Side-chain substitutions in a minibinder against a SnoaL-like protein

The target is a SnoaL-like protein from Streptomyces.

Target sequence: MVAKFVRAWESADLDALVALLPDDVFMSMPPTPFEYQGRDVVARCCAGIFRADRRFDLIPTRANGQPAFGAYLHSPNGISLGTGRYVLTLTGDRICAMQC

Starting binder sequence: SNLIELDYASLGEKGKEISLTFIVKEEDVDDFIDEYFDMQVEMVEEAHEDNPKLVKKLKKTIKKEFKEFEKQLKKQVKELNN

In silico complex, binder last:
Amino acid sequence: MVAKFVRAWESADLDALVALLPDDVFMSMPPTPFEYQGRDVVARCCAGIFRADRRFDLIPTRANGQPAFGAYLHSPNGISLGTGRYVLTLTGDRICAMQC
Amino acid sequence: SNLIELDYASLGEKGKEISLTFIVKEEDVDDFIDEYFDMQVEMVEEAHEDNPKLVKKLKKTIKKEFKEFEKQLKKQVKELNN
């Protein structure tokens, strides 16, 4: 399931990503205080993230028992821009929270 | 033109720590900030596409938060150059 998330995010495959989300999924992305609740809203947020042909590399990292990744936006000059750490909260084979 | 590490930290409600780390070239810091800002705006636009009044309000909040975000990152860039 974690590998499916990484593959979907790195390829900006919204259909594959939505398949991993329950109806009550939650997402946040500091520094703004907004909290996005629900599969449809979170999927739309992801569509916004992937505008402008943005592509990311997700590099595994440690978060005390939670899957976590450094998210690096592709640069045309070959150096990825670090955009923060994604921390996932899982329920079974689904992702119930994304903290970016 | 070396990579630098920039940290943003905020104490959210009730002391919840928010910590972000960015690894960028010094010359790319302004472009990174602009791209991250645009990403936040585009998320709000997509999430609330049927409510343009709300989108306009949330964009003001993003602008406010990014003033502090930019301050912290640029302060660190200046400290690295001293």

All structures and outcomes described here are computed rather than measured, and real binding may differ.

1. The starting design is the first template. Binder Val24, which touches target Leu81, changes to Ile, and Met39, which lies against target Met29, Ile49, Arg54 and Phe56, changes to Asp. Computed binding goes down sharply, and both substitutions are discarded. The binder can no longer be placed reliably. A carboxylate among largely nonpolar neighbours is probably costly, but either change could be responsible.

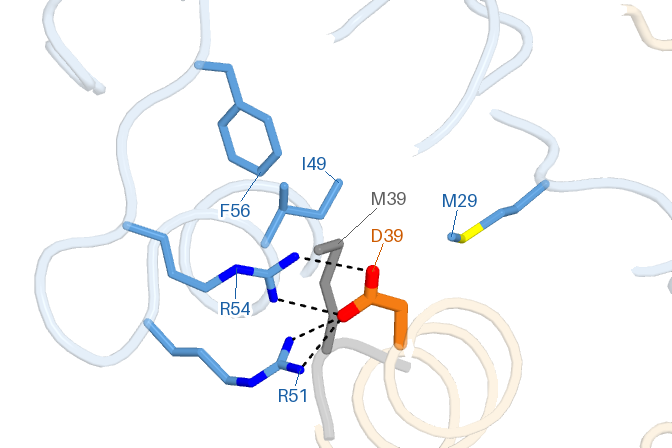
Binder Met39 to Asp, with the old side chain in gray, the new in orange, and target Met29, Ile49, Arg54 and Phe56 in blue. These views use one predicted model apiece and draw its polar contacts as dashes; the text follows the consensus of the predictions, so the two can differ.

2. Binder Gln40 to Leu is paired with Ala47 to Met. The glutamine hydrogen-bonds to target Thr32 and the backbone of Met29 and Pro30, while the alanine meets target Tyr36. The variant ranks far lower. No dependable complex emerges, perhaps because leucine cannot form those bonds or because methionine crowds the tyrosine.

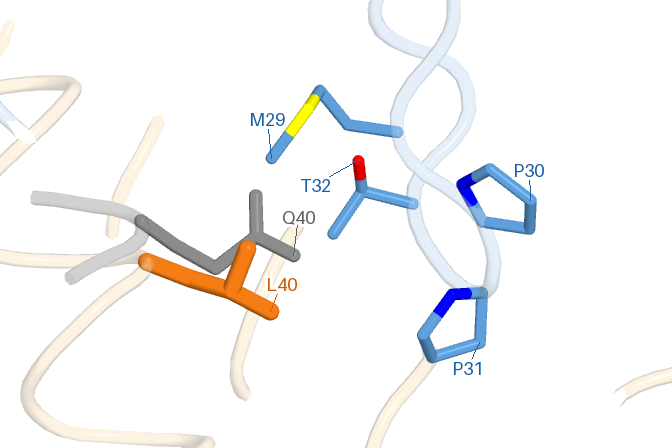
Binder Gln40 to Leu beside target Met29, Pro30 and Thr32.

3. Binder Met39 to Ile alters only the residue facing target Met29, Ile49, Arg54 and Phe56. It is predicted to be neutral, so the template stays. Isoleucine reaches all but Phe56, suggesting that a shorter hydrophobic side chain suffices.

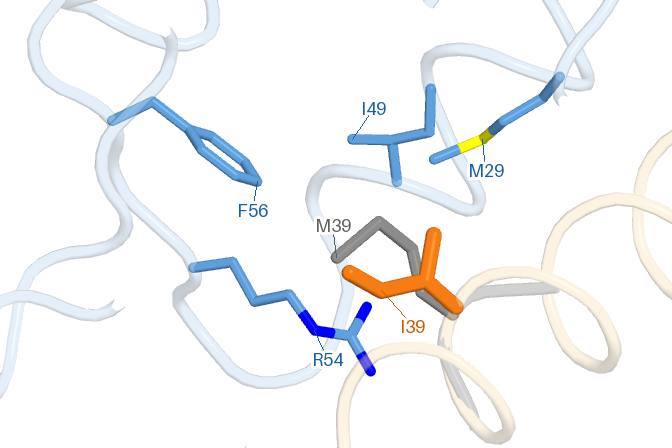
Binder Met39 to Ile among target Met29, Ile49, Arg54 and Phe56.

4. Tyrosine replaces both binder Met43, nestled among target Met29, Tyr36, Cys45 and Ile49, and binder Leu58, which touches target Phe34. The result is far inferior by the score. Its placement is too uncertain to assign contacts, though one or both rings may be too bulky.

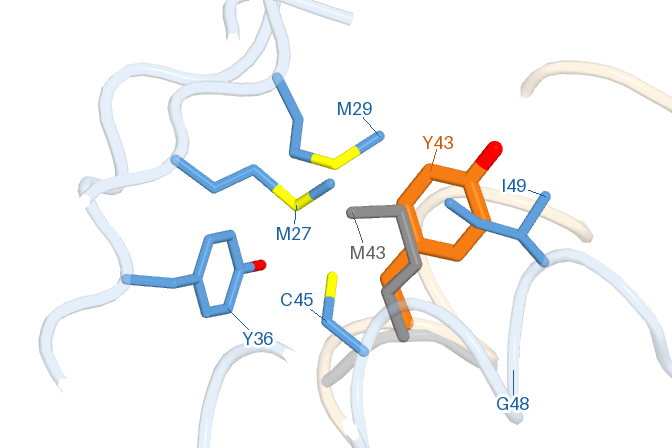
Binder Met43 to Tyr among target Met29, Tyr36, Cys45 and Ile49.

5. Binder Leu20, on the second strand against target Pro30, changes to Gln. Computed binding goes up, and this variant becomes the template. Glutamine still meets Pro30, reaches target Arg85, and hydrogen-bonds to the backbone of Arg85 and Cys100. Its amide plausibly satisfies polar groups that leucine cannot. Elsewhere, binder Glu13 gains contact with target Pro33 and Phe34.

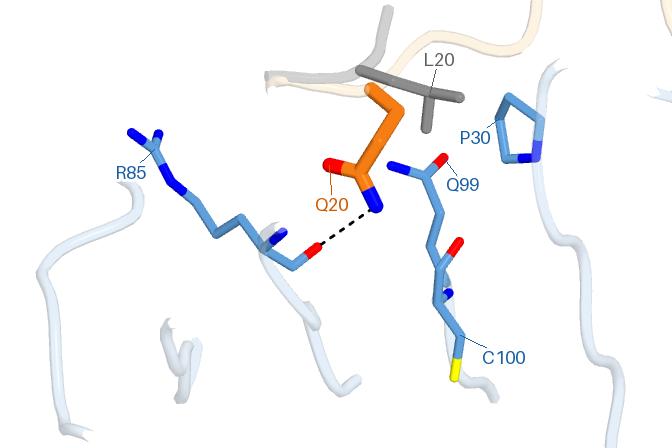
Binder Leu20 to Gln near target Pro30, Arg85 and Cys100, with the old binder superimposed on the new pose.

6. Binder Glu49, a loop residue salt-bridged to target Arg44, changes to Lys. The ranking is essentially unchanged, and glutamate is kept. Lysine finds no lasting partner on the target, so the bridge appears to contribute little.

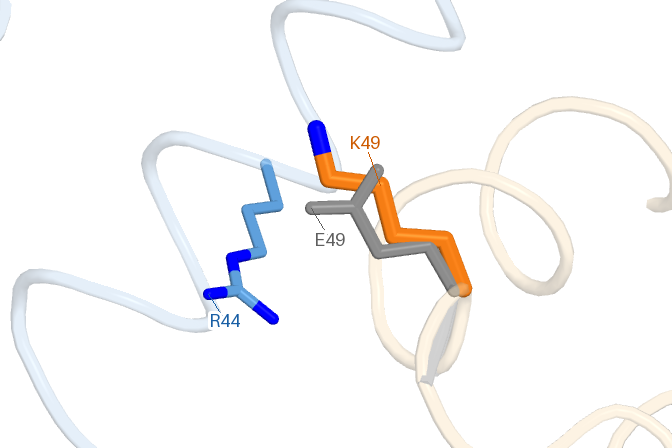
Binder Glu49 to Lys near target Arg44.

7. Binder Glu49 to Ala shortens the same partner of target Arg44. The prediction is neutral, leaving the template in place. Alanine also lacks a stable contact, consistent with the modest value of many solvent-exposed salt bridges.

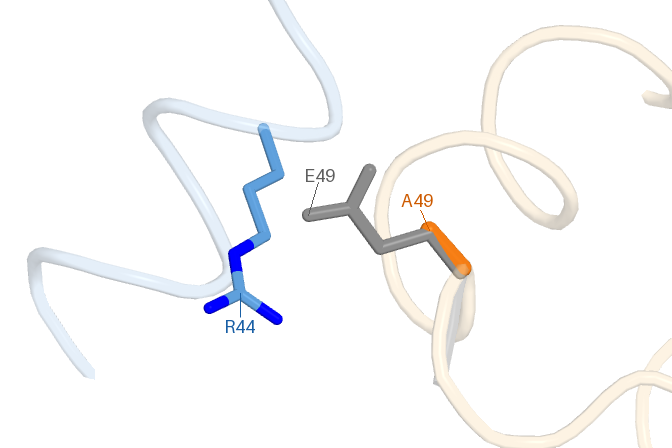
Binder Glu49 to Ala near target Arg44.

8. This round combines binder Met43 to Leu with Glu46 to Asn. The methionine contacts target Met29, Tyr36, Cys45 and Ile49; the glutamate lies along target Arg44, Ala47 and Gly48 and pairs with Arg51. The variant ranks lower. Leucine retains the same neighbours, whereas asparagine only touches Gly48 and hydrogen-bonds to Arg51. Either leucine's branched shape or asparagine's shorter reach could explain the decline.

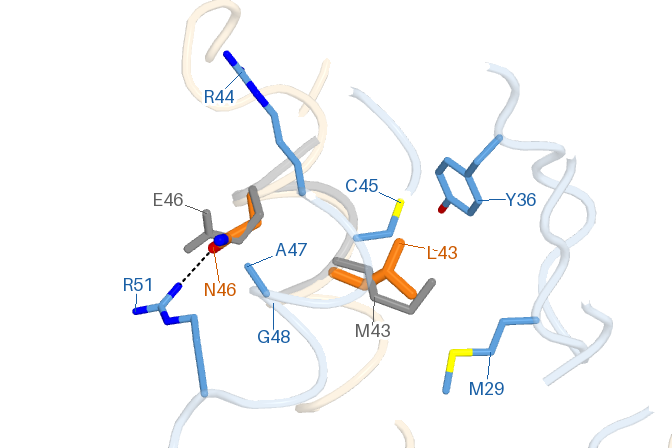
Binder Met43 to Leu and Glu46 to Asn, with target Met29, Tyr36, Gly48 and Arg51.

9. Binder Phe69, on the second helix against target Pro31, changes to Leu. Computed binding holds about level, and phenylalanine stays. Leucine preserves the proline contact, so an aromatic ring seems unnecessary here.

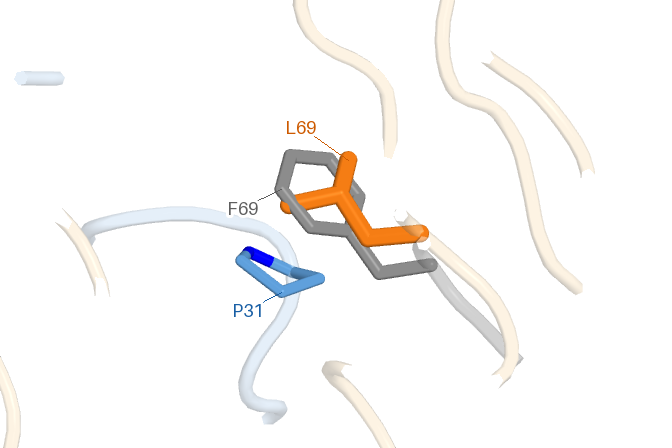
Binder Phe69 to Leu beside target Pro31.

10. Binder Glu46 to Lys reverses the charge paired with target Arg51. The substitution is predicted to be neutral and is not adopted. Lysine loses the bridge but still lies along target Arg44 and Gly48, while binder Glu42 pairs with Arg51, possibly compensating. Loss of negative charge alone therefore seems unlikely to explain round 8.

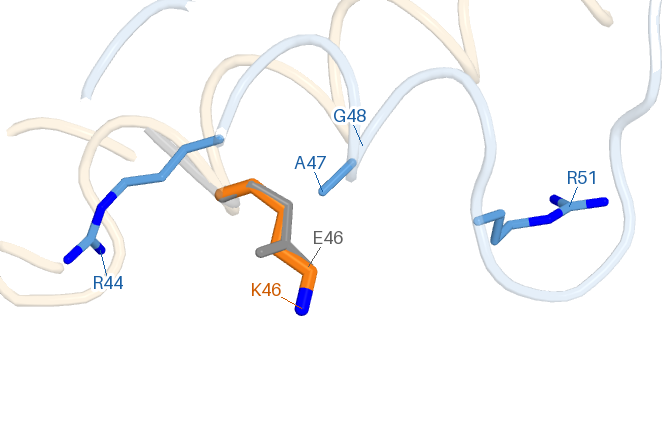
Binder Glu46 to Lys alongside target Arg44, Gly48 and Arg51.

11. Binder Thr61, touching target Pro33 and Phe34, changes to Tyr, and Phe69, touching target Pro31, changes to Met. Together they are predicted to be deleterious. Tyrosine keeps only Pro33, and methionine merely grazes Pro31. Looser packing around this target loop is a likely cause, though neither substitution is tested alone.

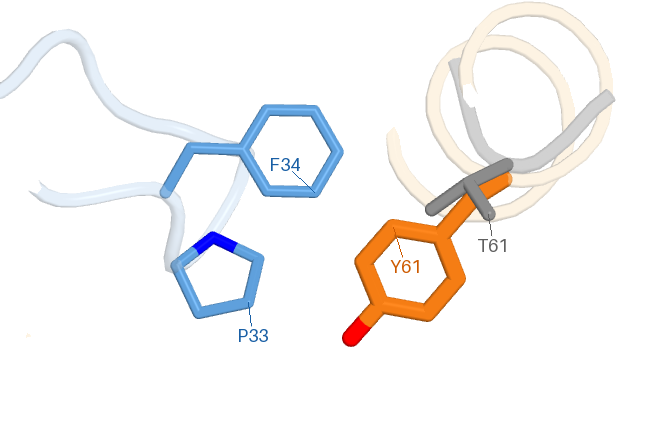
Binder Thr61 to Tyr beside target Pro33 and Phe34.

12. Binder Gln40 to Val replaces the hydrogen-bonding partner of target Met29, Pro30 and Thr32, while Thr61 to Trp enlarges the neighbour of target Pro33 and Phe34. Computed binding goes down. Tryptophan retains both neighbours, but valine only brushes Met29. As in round 2, the missing amide is a plausible but unproven cause.

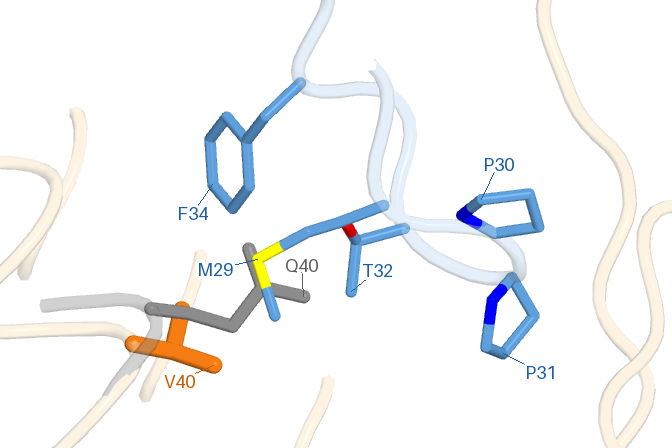
Binder Gln40 to Val beside target Met29, Pro30 and Thr32.

13. Binder Tyr8, against target Pro31, changes to Phe, and Phe32, against target Thr83, changes to Leu. The variant ranks about level with the template, which is retained. Both contacts survive and Phe8 also reaches target Pro30, suggesting that smaller nonpolar residues serve adequately.

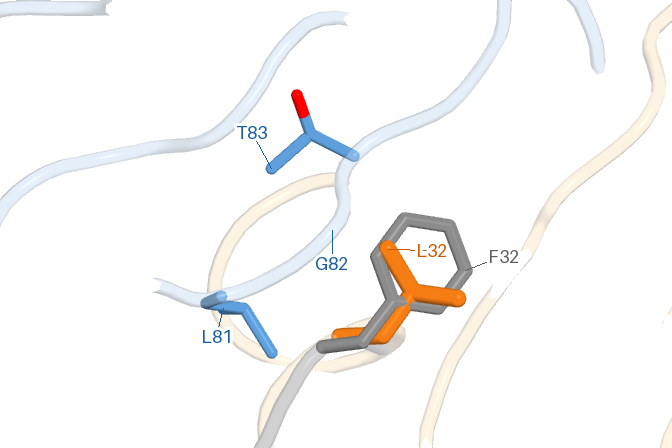
Binder Phe32 to Leu near target Leu81, Gly82 and Thr83.

14. Binder Asp28 to His accompanies Glu42 to Asp. Asp28 touches target Leu81, while Glu42 meets target Gly48 and Arg51 and forms a salt bridge with Arg54. The pair is superior by the score and enters the template. Histidine adds target Ile79, and Asp42 bridges both arginines. Broader packing, better charge pairing or both may account for the gain.

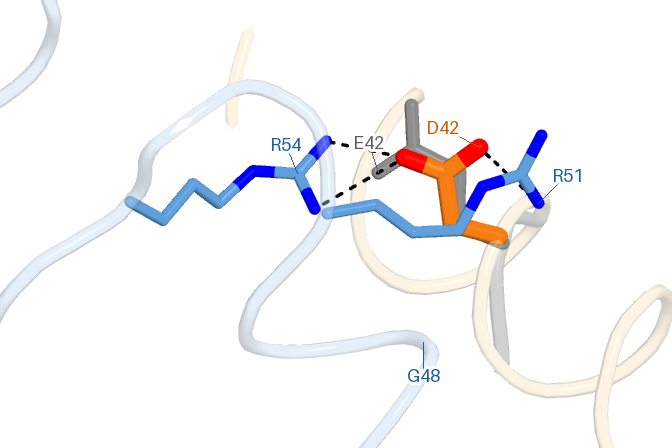
Binder Glu42 to Asp with target Gly48, Arg51 and Arg54.

15. Binder Ile18, in a loop against target Pro30, changes to Gly, and Phe22, against target Thr83 and Gly84, changes to Tyr. The combination is predicted to be beneficial and is carried forward. Glycine scarcely reaches Pro30 and tyrosine keeps only Thr83, so their own contacts do not explain the gain. Binder Tyr8, however, now touches target Pro30 and hydrogen-bonds to the Pro31 backbone, perhaps using the vacated space.

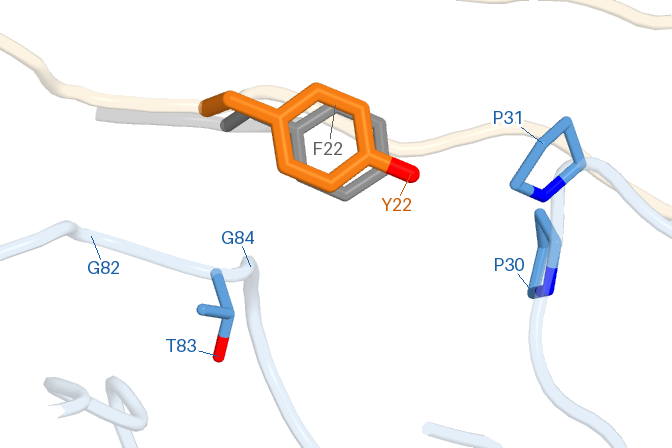
Binder Phe22 to Tyr near target Pro30, Thr83 and Gly84.

16. Binder Val24, on the second strand against target Leu81, changes to Leu. The variant ranks far lower and is rejected. Leucine makes no persistent contact, the binder shifts, and its Tyr8 leaves target Pro30 and Pro31. Compact valine may be needed to seat the strand, in which case isoleucine here could also have contributed in round 1.

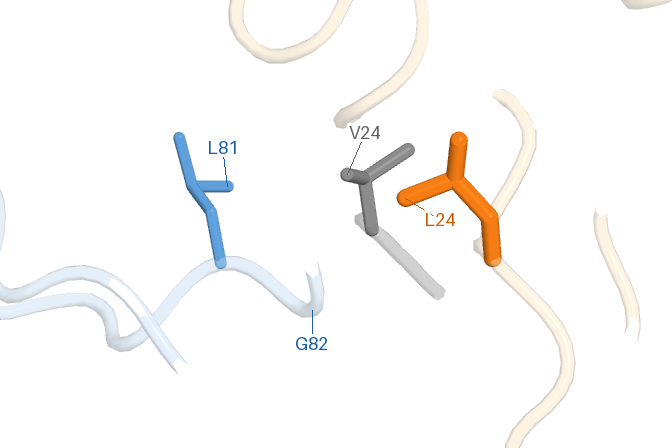
Binder Val24 to Leu beside target Leu81 and Gly82.

The best design is the template from round 15, which ranks far higher than the start. It carries Ile18 to Gly, Leu20 to Gln, Phe22 to Tyr, Asp28 to His and Glu42 to Asp.

Final binder sequence: SNLIELDYASLGEKGKEGSQTYIVKEEHVDDFIDEYFDMQVDMVEEAHEDNPKLVKKLKKTIKKEFKEFEKQLKKQVKELNN

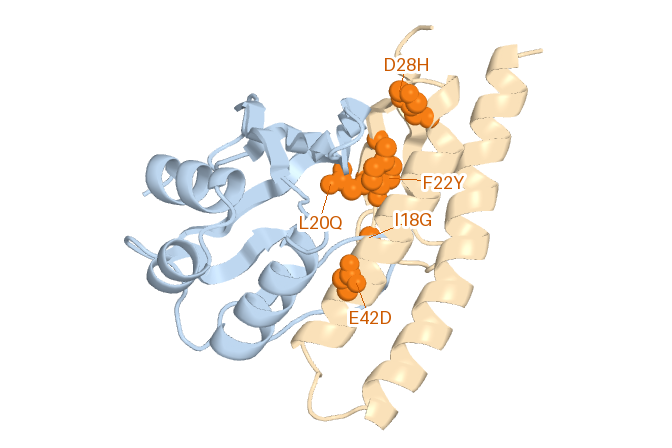
The final complex, with the target in pale blue, the binder in pale orange, and side chains that differ from the start as orange spheres.

The predictions favor a binder that lays a strand along target Leu81 to Arg85, with a small valine at position 24, a backbone hydrogen bond from Ile23 to target Gly82, and glutamine at 20 to engage the target backbone. On the binder's first helix, they favor Met or Ile at 39 and flexible methionine at 43, both against target Met29 and Ile49, and probably an amide at 40. Binder Leu58, Thr61 and Phe or Leu at 69 help cover the target loop from Pro31 to Phe34.

Binder Asp42, facing target Arg51 and Arg54, is supported only jointly with His28, as is Gly18 with Tyr22. Negative charge at binder position 46 or 49 appears dispensable. The clearest thing to avoid is leucine at 24. Paired substitutions also caution against an acid at 39, nonpolar residues at 40, leucine at 43, methionine at 69, and added bulk at 43, 47, 58 or 61.